Designing a minibinder against a YtkA-like domain

This site on a YtkA-like domain-containing protein from Actinomycetota is made mostly of β-strands, where aromatic and aliphatic side chains lie among charged ones. The chemical problem is to cover the greasy groups without stranding a charge or burying a backbone group that has no hydrogen-bond partner. All structures and outcomes here come from computation, and no affinity has been measured.

Target: MDATLLLSDFAEAVNGKLYVMGGGWNVLFAGGQPVNTSLAILVVVPWDQTNQKHALTIELLTDDGEPVDVGGQQVAVSGDFEVGRPPGVKPGTSMNTPFVWNFNGLVLEPGGYEWKLAIDGEPVTSRAFQVLAAPGAANA

Starting binder, 67 residues: MITYFVKTLEEAEKIIEEKVKEGKVSKGSYILERFKDTNPFIKAGNKDYRKDIKKGEYYVIVDLYEN

The two are predicted to dock like this:
């Protein structure tokens, strides 16, 4: 199963489509400050994997592979999804499934990080980024 | 597309059956999602479900493609 993951300032999944604002960054100048970030995800579900449940997990890791906790809670998503087969779709056609998670008020120390997406226990894609000190912190 | 927010897959399947019976949705024209609601995480377009979902509870989203 294939997927695309994009970091953005905001995103929304509406009517089977992704709407992405401020997408494509991998450097964040807000270390120690609360930020809002979004994961925009498109999963490509092969025809033979439609009409069945698939597990999905997303984890935020440090560049050392350690889980990130904020306020005593791991920054992660877990659940499952299923896509049906609409009438008229040619057999063998993959079904695209959009997902969005907006993380509001996330506080990260400066350093390297990675979002990791797995489906049915298998790593599918990841997205690395860096957090740098907020500009005002350097002048304090 | 019509989106419903419920707590269980059973409720979601009931909604699908009702909408198919009403002729508003074709059988198979759905996406089902079940995810755990954890602070500080929210899904875009799903803010209204949060008033009824406690931290650590699952929420279910059913997206139906109208005829």
């Amino acid at each position: 199963m294939d997927a695309t993951l994009l970091l953005s300032d905001f995103a929304e999944a509406v009517n089977g489509k992704l709407y992405v604002m401020g997408g494509g960054w991998n450097v964040l100048f807000a270390g120690g400050q609360p930020v809002n970030t979004s994961l925009a995800i498109l999963v490509v579900v092969p025809w033979d994997q439609t009409n069945q449940k698939h597990a999905l997990t997303i984890e935020l890791l440090t560049d050392d592979g350690e889980p990130v906790d904020v306020g005593g809670q791991q920054v992660a998503v877990s659940g499952d999804f299923e896509v049906g087969r609409p009438p008229g779709v040619k057999p063998g056609t993959s079904m695209n499934t959009p997902f969005v998670w907006n993380f509001n008020g996330l506080v990260l120390e400066p350093g390297g990080y990675e979002w990791k997406l797995a489906i049915d226990g298998e790593p599918v894609t990841s997205r690395a980024f860096q957090v740098l000190a907020a500009p005002g912190a350097a002048n304090a | 597309m019509i989106t419903y927010f419920v707590k269980t897959l059973e409720e979601a399947e009931k909604i699908i059956e009702e909408k198919v019976k009403e002729g508003k949705v074709s059988k198979g024209s759905y996406i089902l999602e079940r995810f755990k609601d954890t602070n500080p995480f929210i899904k875009a377009g799903n803010k209204d479900y949060r008033k009824d979902i406690k931290k650590g509870e699952y929420y279910v989203i059913v997206d139906l493609y109208e005829n």

Each variant is built on the running best, initially the starting design, and compared with it. All replacements are in the binder.

1. With K27→R, L32→E and A44→Q, predicted affinity decreases sharply, and no reliable binding pose emerges. K27 and A44 only graze the target, while L32 pairs its backbone with target E82. A glutamate there might repel E82, but the three effects cannot be separated.

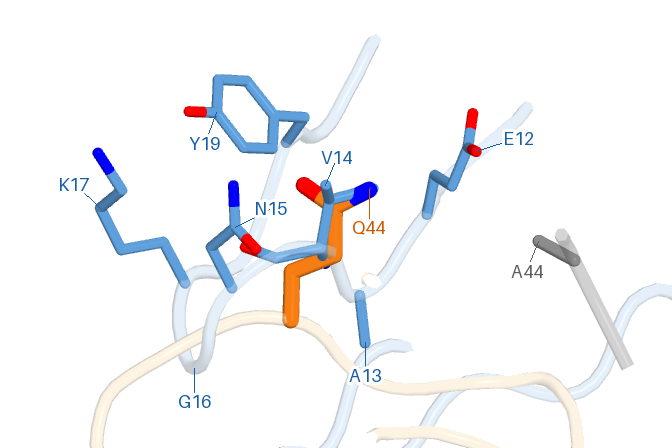
A44→Q overlaid on the earlier pose near target E12 to K17 and Y19, with the old side chain gray, the new one orange and target residues blue. Here and below, any dashes link polar atoms that lie close in one sampled model; the text counts only contacts that most of the models share.

2. A44→P alone leaves predicted affinity essentially unchanged. Alanine brushes target N102, and proline also brushes V100 and W101. The binder's G45 gains backbone hydrogen bonds to target A13 and V100, yet these bring no clear benefit, and the starting design stays.

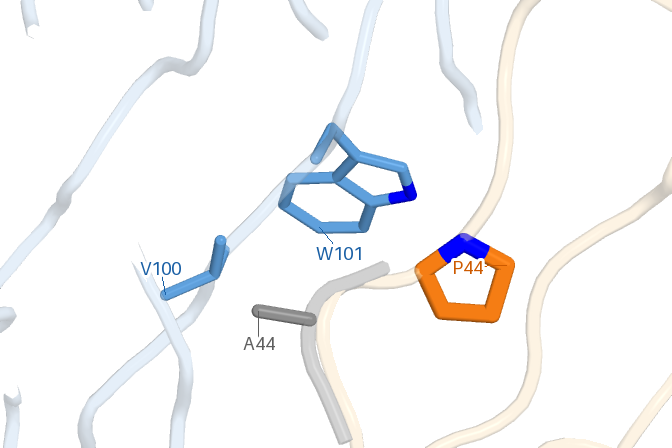
A44→P beside target V100 and W101, with the old binder overlaid on the new pose.

3. Combining L32→H, F35→L and K43→S causes a large decrease in predicted affinity and leaves the pose uncertain. K43 hardly meets the target, but F35 rests against target L56, V77, S78, G79, F99 and W101. Leucine may fill this largely hydrophobic patch poorly, though either other replacement could contribute.

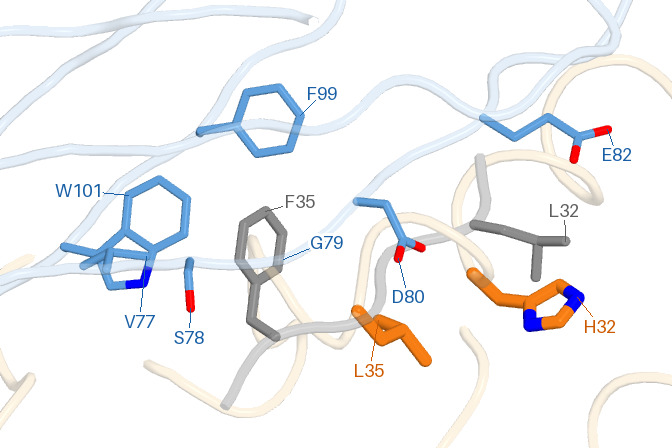
F35→L and L32→H overlaid on the earlier pose, near target V77 to D80, E82, F99 and W101.

4. Y30→E decreases predicted affinity steeply, with no dependable pose. The tyrosine, on the binder's second strand, hydrogen-bonds to target E82, lies against E82 and G84, and pairs its backbone with G84. Swapping its ring for a negative charge beside E82 probably creates repulsion.

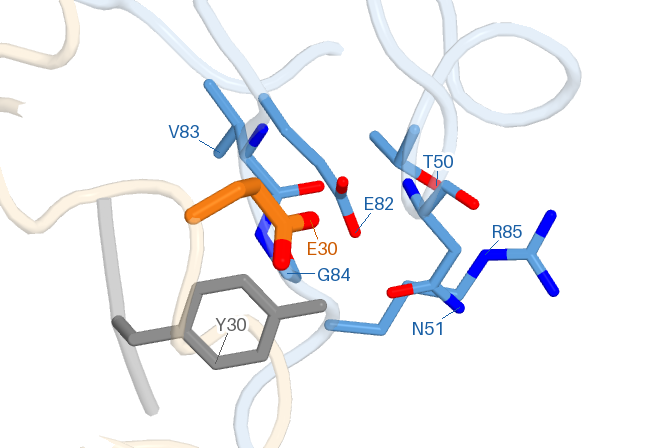
Y30→E overlaid on the earlier pose, near target T50, N51 and E82 to R85.

5. After E33→A, predicted affinity is about the same. Glutamate lies against target F99, whereas alanine meets both F81 and F99; meanwhile the binder's F35 loses contact with target S78. The acid appears dispensable beside these rings, but the running best does not change.

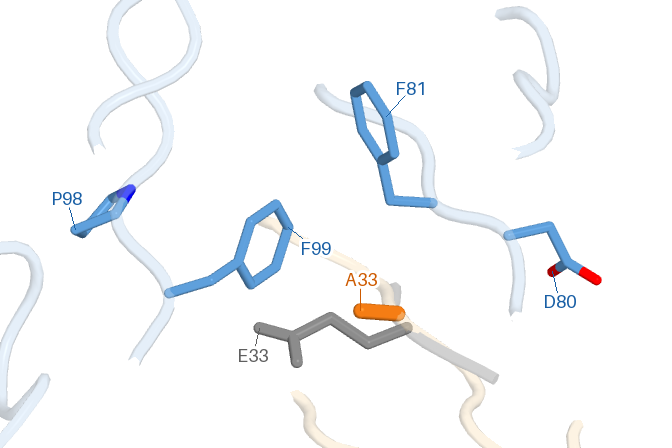
E33→A with target D80, F81, P98 and F99.

6. M1→L, L9→Y, K27→Y and A44→N together bring a large decrease in predicted affinity, and the complex cannot be modelled with confidence. M1 originally sits against target N15, and the other three make only glancing contacts, which do not explain so large a loss.

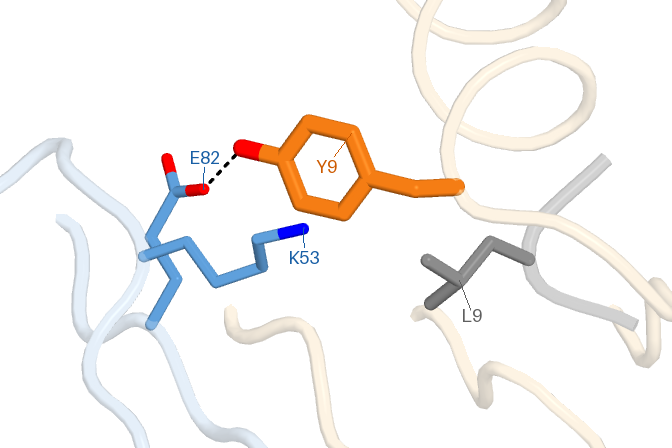
L9→Y with target K53 and E82.

7. K55→R makes little difference to predicted affinity. The loop lysine skims target Q73, while arginine keeps the charge but finds no lasting partner. The binder's F41 picks up contact with target N104, and the starting design remains the running best.

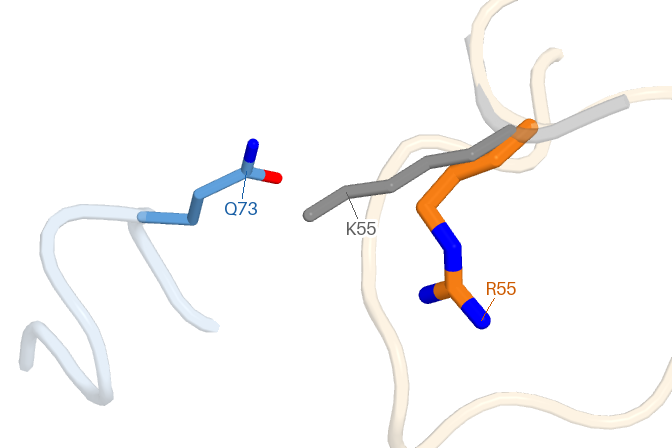
K55→R with target Q73.

8. Predicted affinity increases with E33→A, F41→I, K43→R and A44→P, making this the running best. Where F41 rests on target V75, I41 nestles among V70, V75, N104 and L106 and pairs its backbone with N104. R43 adds backbone pairing with target N102, and the binder's N39 hydrogen-bonds to the backbone of target V70 and Q73. A33 and P44 repeat their contacts from variants 5 and 2. Neither helps alone, which points to positions 41 and 43 or to a joint effect.

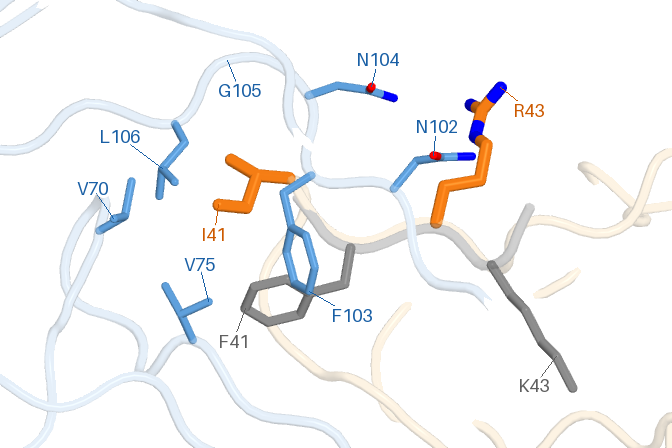
F41→I and K43→R near target V70, V75 and N102 to L106, with the old binder overlaid on the new pose.

9. K47→Y decreases predicted affinity. The loop lysine lightly touches target E12 and A13, whereas tyrosine grazes V14, and the binder's I42 loses its contact with target V75. One plausible cost is the loss of a positive charge near E12.

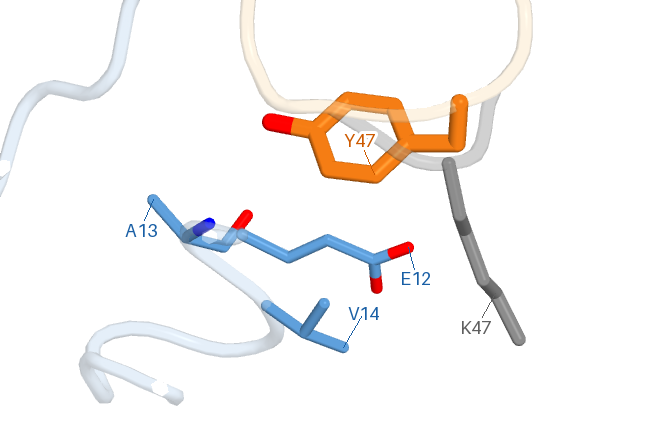
K47→Y with target E12, A13 and V14.

10. With I41→F, R43→Q and Y49→F, predicted affinity holds roughly steady, so variant 8 stays. F41 still meets target V70, V75 and L106, Q43 keeps the backbone bond to N102, and position 49 has no persistent contact either way. The binder's N39 loses its hydrogen bonds and A33 leaves target F81, while F35 regains S78.

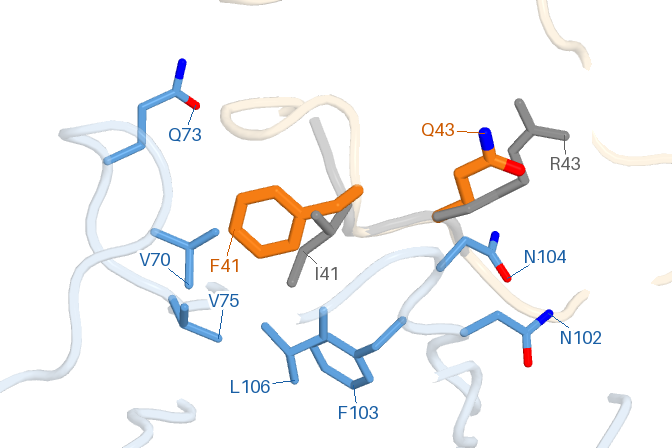
I41→F and R43→Q with target V70, Q73, V75, N102 to N104 and L106.

11. On its own, I41→F decreases predicted affinity. The ring keeps target V70, L106 and the backbone bond to N104, but trades side-chain contact with V75 and N104 for G105. The binder's N39 again loses its hydrogen bonds. Compact, branched isoleucine seems to fit better, and the other replacements in variant 10 may offset the ring's cost.

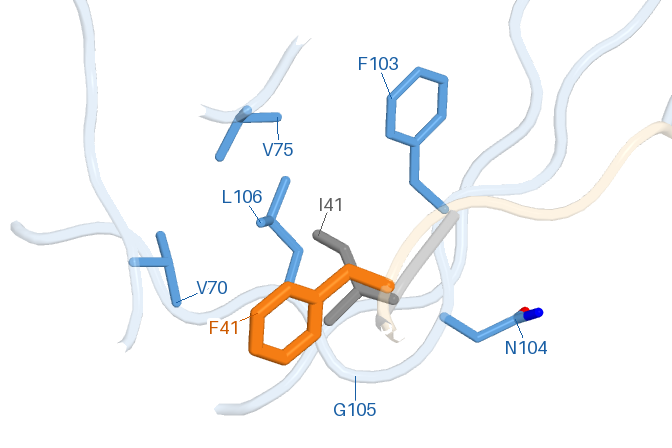
I41→F with target V70, V75 and F103 to L106.

12. For K47→E, predicted affinity decreases. Lysine's light contact with target E12 and A13 disappears, and glutamate finds no steady substitute. Since both neutral tyrosine and acidic glutamate fare worse, attraction between lysine and E12 is a reasonable inference, although no salt bridge appears.

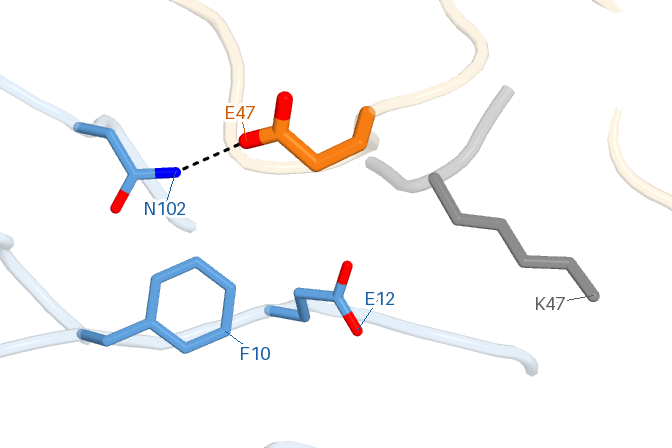
K47→E with target F10, E12 and N102.

13. R43→Q, N46→F and Y58→E increase predicted affinity and are carried forward. Asparagine only skims target E12 and A13, whereas F46 settles against A13 and F99. Q43 preserves the backbone bond to target N102, and position 58 has no steady contact before or after. The binder's G28 gains a hydrogen bond to target N51, while Y30 loses its side-chain contacts with E82 and G84. Hydrophobic burial by F46 is a likely contributor, but is not tested alone.

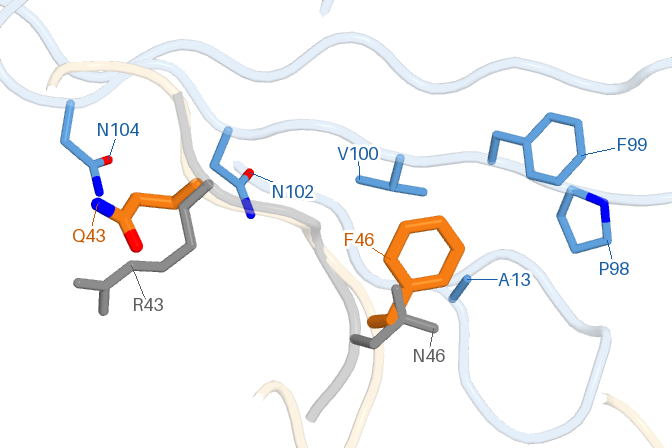
N46→F and R43→Q with target A13, P98 to V100, N102 and N104.

14. I41→F on this new background decreases predicted affinity. Phenylalanine keeps isoleucine's contacts with target V70, V75, L106 and the N104 backbone, and even adds F103. However, hydrogen bonds from the binder's G28 to target N51 and from N39 to target Q73 are lost. The bulkier ring may shift the binder enough to outweigh its extra packing.

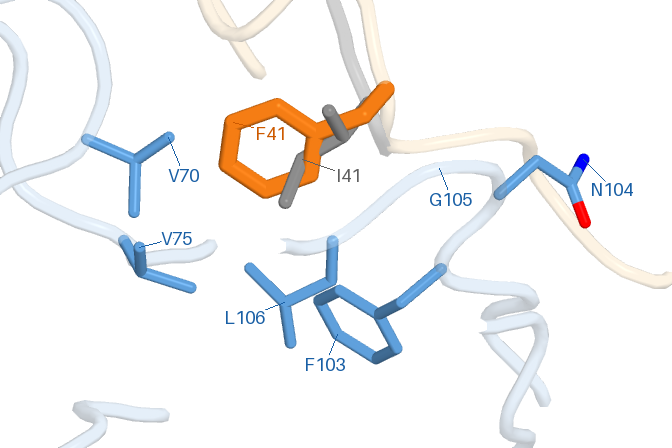
I41→F among target V70, V75, F103, N104, G105 and L106.

15. Predicted affinity increases with S29→A, which joins the running best. Both side chains merely brush target R85, P86 and P87, so the contacts do not explain the gain. Shedding a hydroxyl beside two prolines might reduce the cost of displacing water.

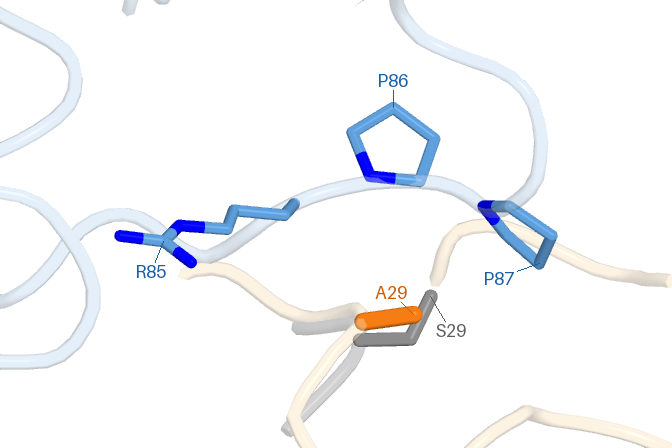
S29→A with target R85, P86 and P87.

16. L32→F, F35→Y, T38→I and F46→Y produce a large decrease in predicted affinity. F32 adds packing on target E82, and I38 meets Q74 where threonine grazed Q73. Y35 keeps target V77, F99 and W101 and adds L56 and G79. Y46 keeps target A13 and hydrogen-bonds to the V100 backbone, but leaves F99 and W101, and the binder's G28 loses its bond to target N51. Hydroxyls may be costly on this hydrophobic surface, though no single replacement can be blamed.

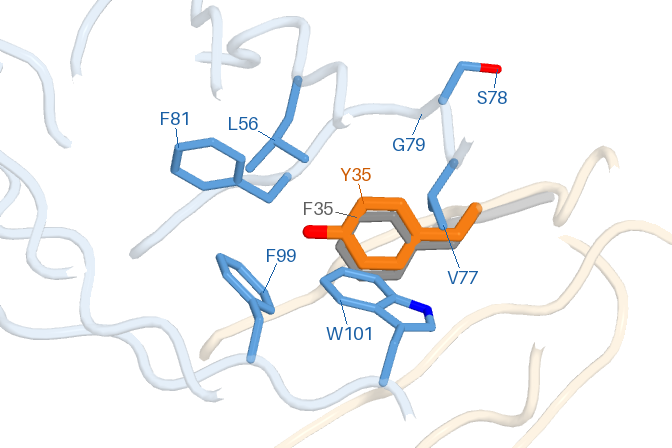
F35→Y with target L56, V77 to G79, F81, F99 and W101.

17. With I31→N, A33→K, P40→A and G45→Y, predicted affinity decreases. N31 keeps target V83 but gives up T97, hydrogen-bonding to the G84 backbone instead. K33 adds hydrogen bonds to target T97 and P98, and A40 grazes N104 where proline grazed Q73. Y45 lies against target F10, E12, V100 and N102, but lacks glycine's backbone bonds to A13 and V100. The binder's I41 also leaves target L106, and I42 leaves V77 and W101. The new contacts apparently fail to repay the lost pairing and hydrophobic packing.

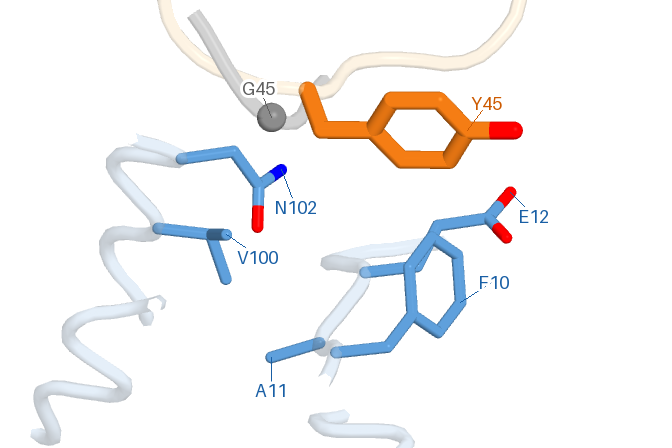
G45→Y with target F10, A11, E12, V100 and N102.

The best design overall is variant 15, carrying S29→A, E33→A, F41→I, K43→Q, A44→P, N46→F and Y58→E. Its interface is modelled with confidence, and its predicted affinity is far above that of the starting design.

Final binder: MITYFVKTLEEAEKIIEEKVKEGKVSKGAYILARFKDTNPIIQPGFKDYRKDIKKGEEYVIVDLYEN

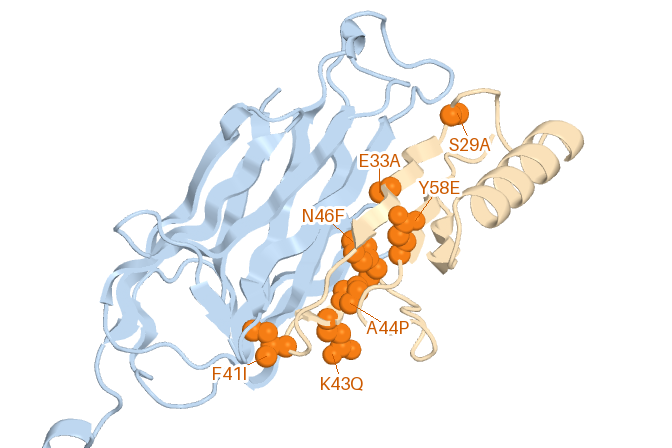
The whole final complex, with the target pale blue, the binder pale orange and side chains that differ from the start as orange spheres.

The predictions favor a binder that pairs its backbone along two stretches of this target. Binder positions 28, 30, 32, 34 and 36 follow target R85, G84, E82, D80 and S78, with R34 also forming a salt bridge to D80. Binder positions 41, 43, 45 and 47 pair with target N104, N102, V100 and A13.

Between these stretches, the favored side chains are hydrophobic. Binder F35, I42 and F46 gather around target W101 and its neighbors, I31 covers V83 and T97, and A33 suffices beside F81 and F99. Single replacements give the firmest preferences: isoleucine over phenylalanine at binder position 41, alanine over serine at 29, lysine over tyrosine or glutamate at 47, and tyrosine over glutamate at 30.

The predictions argue against acids near target E12 and E82. More tentatively, since the evidence comes from combined replacements, they favor keeping L32, both phenylalanines at 35 and 46, and glycine at 45, and avoiding bulk that adds contacts at the expense of existing hydrogen bonds.